The target is a DUF2835 domain-containing protein.

Target sequence: MPRYHLHLEISREAFLQYYSGAAAAVVARSAEGPRVRFPASALRPFVGHDGINGRFVLTVDEHNRLQSLDRVD

Starting minibinder: MKYTKKALEQFIDDDGNISRMRYRVTLDGKSEVTMTINMKTGKVTLEGVKDVSEEQQEFALSVGKEIYRRYMEAIEKNQ

All structures and binding effects here are computed predictions, not measurements.

Problem: In a binder loop, what follows from mutating glycine 16 to phenylalanine and asparagine 17 to tyrosine?

Solution: Predicted affinity falls sharply, so the starting design remains the reference. Gly16 originally shares a backbone hydrogen bond with target Glu9, which Asn17 grazes. Two rings may crowd this loop, but the mutant cannot be placed reliably.

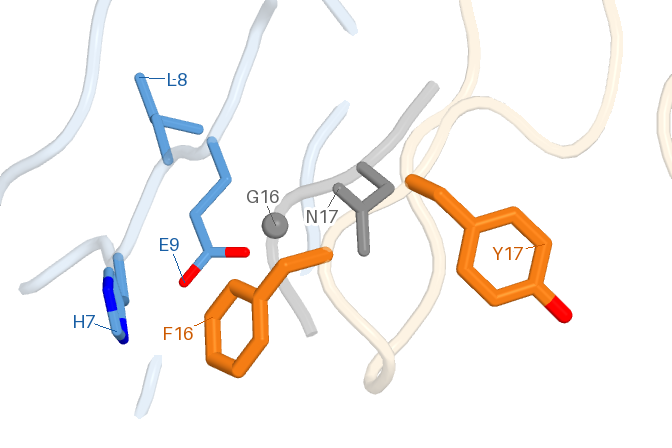
Glycine 16 to phenylalanine and asparagine 17 to tyrosine, with old side chains gray, new ones orange, and target His7, Leu8 and Glu9 blue. Each close-up shows one of several predicted models, with close polar atoms joined by dashes; only those that persist from model to model count as bonds in the text.

Problem: How do the strand mutations leucine 8 to lysine, phenylalanine 11 to methionine and methionine 21 to histidine fare?

Solution: Predicted binding is weaker. In the reference, Leu8 pairs with the backbone of target Ala25, while Phe11 and Met21 lie against target Val27 and Tyr18. The mutant's position is too uncertain to reveal the cause.

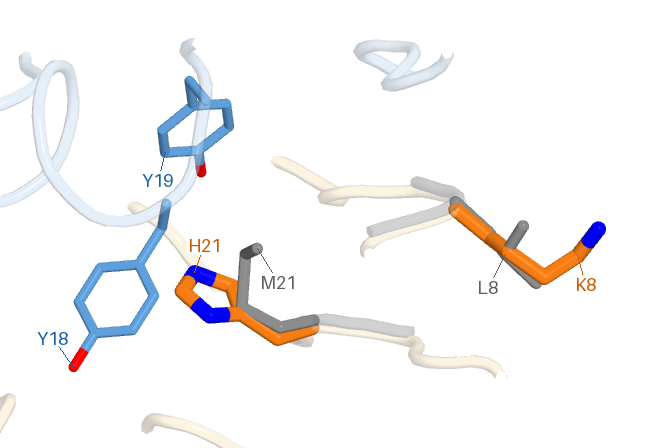
Leucine 8 to lysine and methionine 21 to histidine, with target Tyr18 and Tyr19.

Problem: In the binder's helix, what about isoleucine 67 to methionine and isoleucine 75 to alanine?

Solution: Predicted affinity is essentially unchanged, and the reference stays. Position 67 loses its packing against target Tyr18, and position 75 its faint contact with target Ser11, suggesting that neither contributes much.

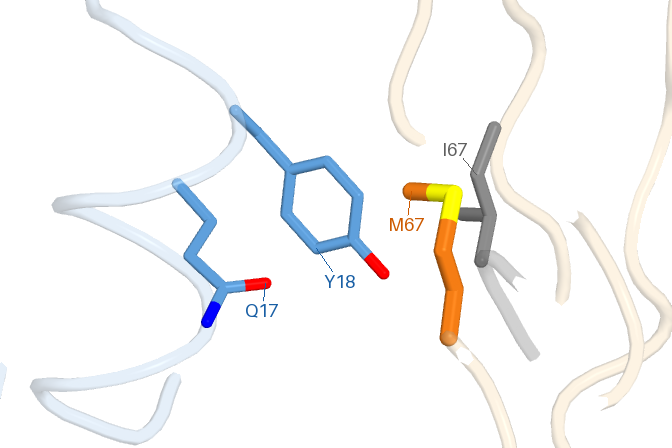
Isoleucine 67 to methionine, with target Gln17 and Tyr18.

Problem: What do glutamine 10 to leucine and methionine 21 to arginine do in the first two strands?

Solution: They are predicted to stabilize the complex greatly, and this mutant becomes the reference. Leu10 keeps the backbone pairing with target Ala25 and Val27 and the packing against target Tyr18, to which it now hydrogen-bonds through its backbone instead of its side chain. Arg21 still rests on that ring and adds hydrogen bonds to target Gln17 and the backbone of target Ala14. A more hydrophobic residue at 10 and a long hydrogen-bond donor at 21 could each help.

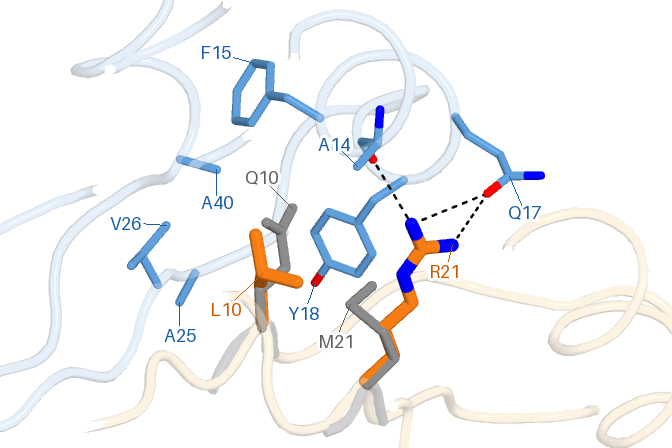
Glutamine 10 to leucine and methionine 21 to arginine, with target Ala14, Gln17, Tyr18 and Ala25.

Problem: How does the first strand respond to alanine 7 to leucine, phenylalanine 11 to glutamate and isoleucine 12 to threonine?

Solution: The mutant is far inferior by the score. Leu7 still meets target Tyr18, and Glu11 gains a salt bridge to target Arg35. However, the smaller, polar Thr12 gives up packing against target Leu8, Ile10 and Ala28, probably a costly loss.

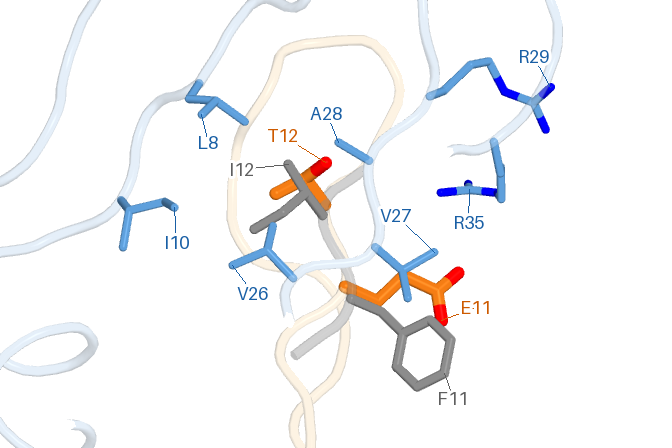
Isoleucine 12 to threonine and phenylalanine 11 to glutamate, with target Leu8, Ile10, Val27 and Arg35.

Problem: What results from alanine 7 to valine, phenylalanine 11 to leucine and glycine 16 to asparagine?

Solution: Predicted binding is much weaker. The original residues contact target Tyr18, Val27 and Glu9, respectively. No dependable complex emerges for the mutant, leaving the cause open.

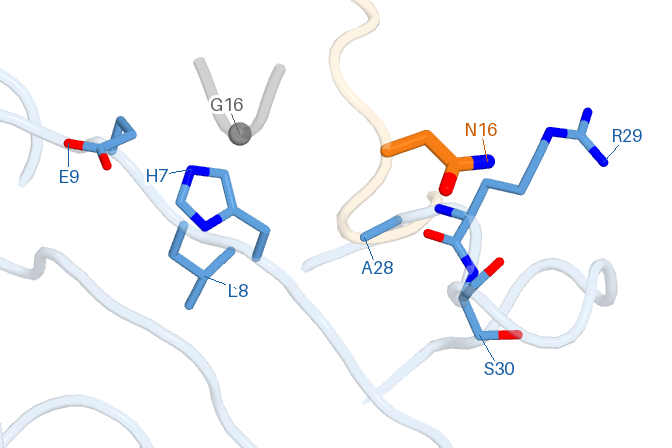
Glycine 16 to asparagine, overlaid on the reference pose, with target His7, Leu8 and Glu9.

Problem: What if the mutations are lysine 6 to leucine, phenylalanine 11 to glutamate and isoleucine 18 to leucine?

Solution: Predicted affinity falls steeply. In the reference, Lys6 only brushes target Ala23, whereas Phe11 covers target Val27 and the loop's Ile18 meets target Ile10 and Ala14. Disturbed hydrophobic packing is plausible, though the mutant's placement is unreliable.

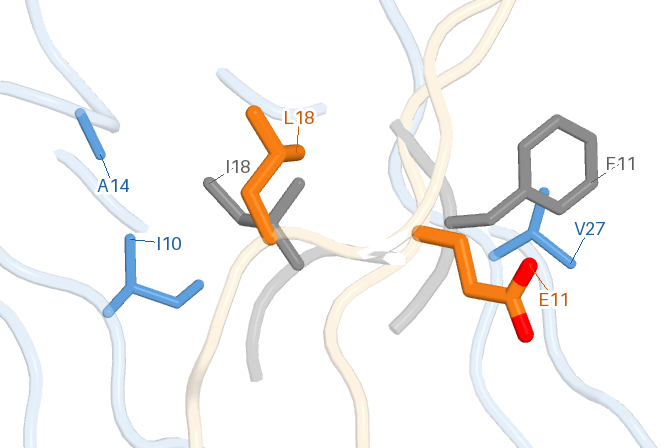
Isoleucine 18 to leucine and phenylalanine 11 to glutamate, overlaid on the reference pose, with target Ile10, Ala14 and Val27.

Problem: How do the loop mutations aspartate 14 to glutamate, aspartate 15 to asparagine and asparagine 17 to lysine fare?

Solution: Predicted affinity rises, making this the new reference. Lys17 turns a glancing contact with target Glu9 into a salt bridge. Position 14 still skims target Arg29, and position 15 target His7 and Glu9. Adding a positive charge and removing a negative one near that glutamate probably helps, although no mutation is tested alone.

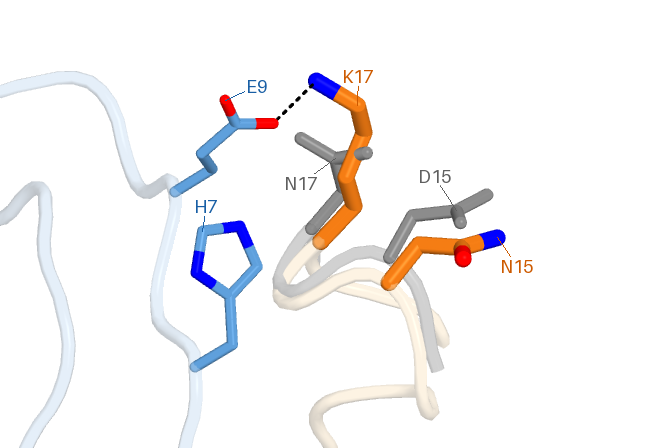
Aspartate 15 to asparagine and asparagine 17 to lysine, with target His7 and Glu9.

Problem: What comes of alanine 7 to leucine with, in the third strand, threonine 34 to isoleucine?

Solution: The pair is predicted to impair binding severely. Position 34 has no lasting target contact either way. Leu7 reaches target Ala24 as well as Tyr18, but binder Glu9 and Leu10 lose their backbone hydrogen bonds to that tyrosine, and binder Arg21 its packing there. The added bulk may disturb this cluster.

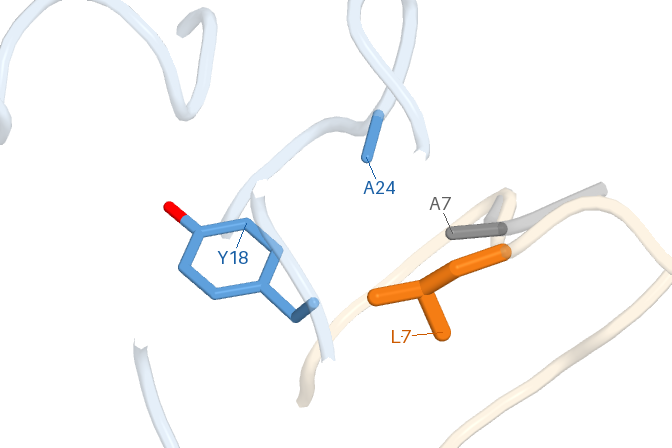
Alanine 7 to leucine, with target Tyr18 and Ala24.

Problem: What happens with lysine 5 to leucine, phenylalanine 11 to glutamate and isoleucine 18 to leucine?

Solution: Predicted binding is far weaker. Position 5 makes no consistent target contact. Glu11 trades packing on target Val27 for a salt bridge to target Arg35, and Leu18 slips off target Ile10. The new charge pair apparently cannot replace the hydrophobic fit.

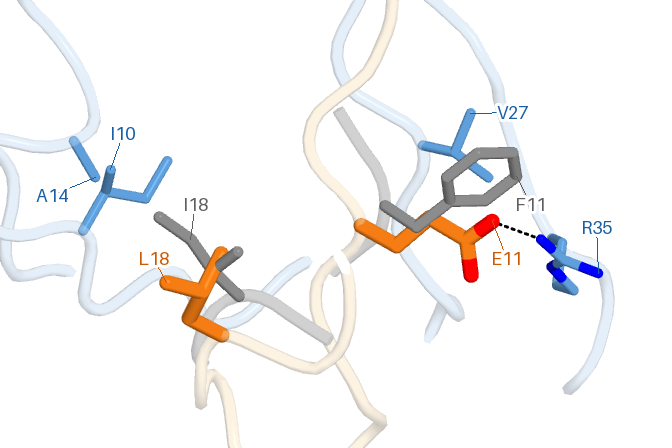
Phenylalanine 11 to glutamate and isoleucine 18 to leucine, with target Ile10, Ala14, Val27 and Arg35.

Problem: What is the effect of lysine 5 to leucine, lysine 6 to leucine and isoleucine 12 to threonine?

Solution: This mutant is inferior by the score. Positions 5 and 6 form no stable target contacts before or after. Thr12 retains target Ile10 but loses target Leu8, Ala28 and a backbone bond to target Arg29, again suggesting that this patch prefers a larger hydrophobic residue.

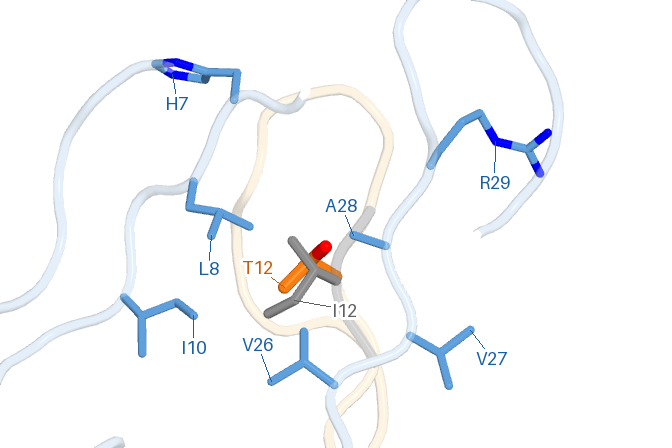
Isoleucine 12 to threonine, with target Leu8, Ile10, Ala28 and Arg29.

Problem: How does a mutant with leucine 10 to valine, glycine 16 to histidine and tyrosine 23 to methionine compare?

Solution: Its predicted affinity falls a long way. Val10 keeps its strand pairing but loses the hydrogen bond to target Tyr18, and Met23, in the second strand, gives up packing on that ring. His16 adds hydrogen bonds to target His7 and packing nearby, so extra contacts alone are no guarantee.

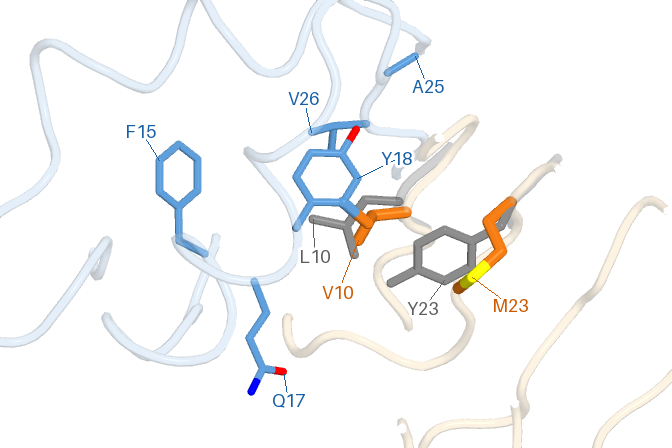
Leucine 10 to valine and tyrosine 23 to methionine, with target Phe15, Gln17, Tyr18 and Val26.

Problem: What about alanine 7 to valine, phenylalanine 11 to isoleucine and arginine 21 to leucine?

Solution: These are predicted to destabilize the complex. Packing by Val7 on target Tyr18 and by Ile11 on target Val27 dwindles. Leu21 still meets the tyrosine but cannot make arginine's hydrogen bonds to target Ala14 and Gln17. Any of these losses could contribute.

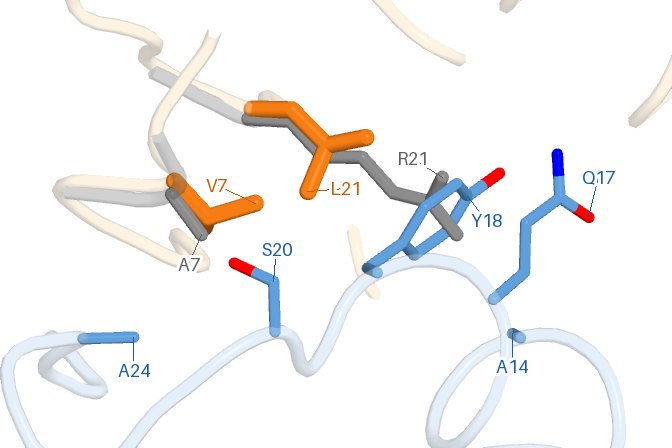
Alanine 7 to valine and arginine 21 to leucine, with target Ala14, Gln17, Tyr18 and Ala24.

Problem: What do alanine 7 to leucine and phenylalanine 11 to glutamate do as a pair?

Solution: Predicted binding is much weaker. The binder shifts, taking position 7 from target Tyr18 to target Tyr4 and Pro34, and position 11 from target Val27 to Arg37. Binder Glu9 and Leu10 lose their hydrogen bonds to target Tyr18, suggesting a poorer fit.

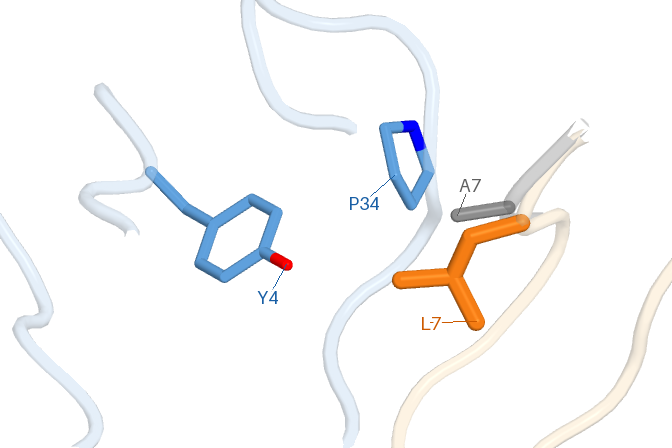
Alanine 7 to leucine, with the old binder overlaid on the new pose near target Tyr4 and Pro34.

Problem: In the first strand, what follows from glutamate 9 to arginine and phenylalanine 11 to leucine?

Solution: The result is far inferior by the score. A salt bridge with target Arg37 gives way to neighbouring positive charges, and Leu11 scarcely reaches target Val27. Repulsion and looser packing may both matter.

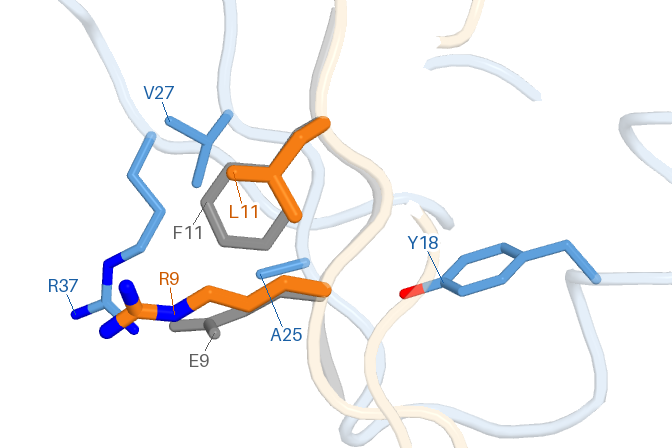
Glutamate 9 to arginine and phenylalanine 11 to leucine, with target Val27 and Arg37.

Problem: How do phenylalanine 11 to tyrosine and, in the helix, alanine 74 to leucine fare?

Solution: Predicted affinity falls. Tyr11 still covers target Val27, and Leu74 keeps target Glu13 while adding target Gln17. The contacts do not explain the decline.

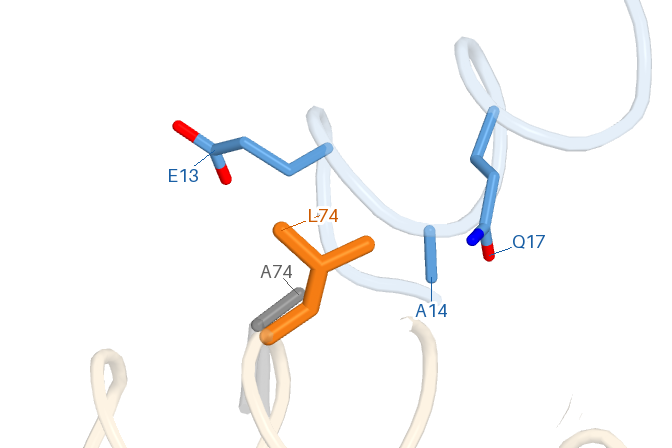
Alanine 74 to leucine, with target Glu13, Ala14 and Gln17.

The best design, with far stronger predicted binding than the start, carries glutamine 10 to leucine, aspartate 14 to glutamate, aspartate 15 to asparagine, asparagine 17 to lysine and methionine 21 to arginine.

Final sequence: MKYTKKALELFIDENGKISRRRYRVTLDGKSEVTMTINMKTGKVTLEGVKDVSEEQQEFALSVGKEIYRRYMEAIEKNQ

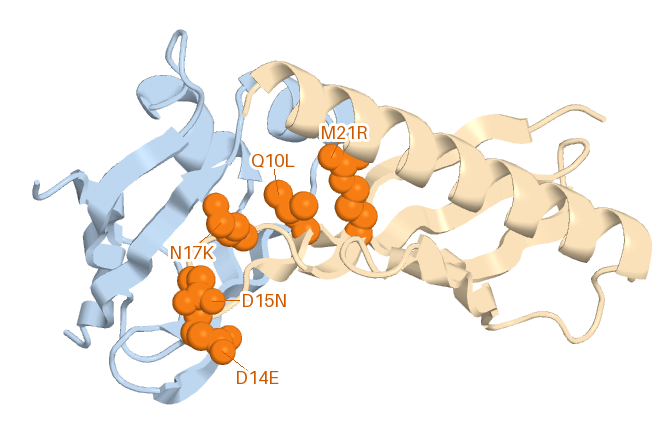
The final complex, with the target pale blue, the binder pale orange and the changed side chains as orange spheres.

Because mutations always come in groups, preferences at single positions are inferences. The predictions favor a binder strand whose residues 8, 10 and 12 pair with the backbone of target Ala25, Val27 and Arg29. Along it, they favor an acid at 9 facing target Arg37, phenylalanine at 11 over target Val27, and isoleucine at 12 against target Leu8, Ile10 and Ala28. Around target Tyr18, they favor a small Ala7, a hydrophobic Leu10, an aromatic Tyr23 and an Arg21 that also hydrogen-bonds to the target helix. In the binder loop, they favor Gly16 and a positive Lys17 beside target Glu9, with Ile18 on target Ile10. They disfavor bulk at binder positions 7 and 16, positive charge at 9, threonine at 12, and trading Phe11 for a salt bridge.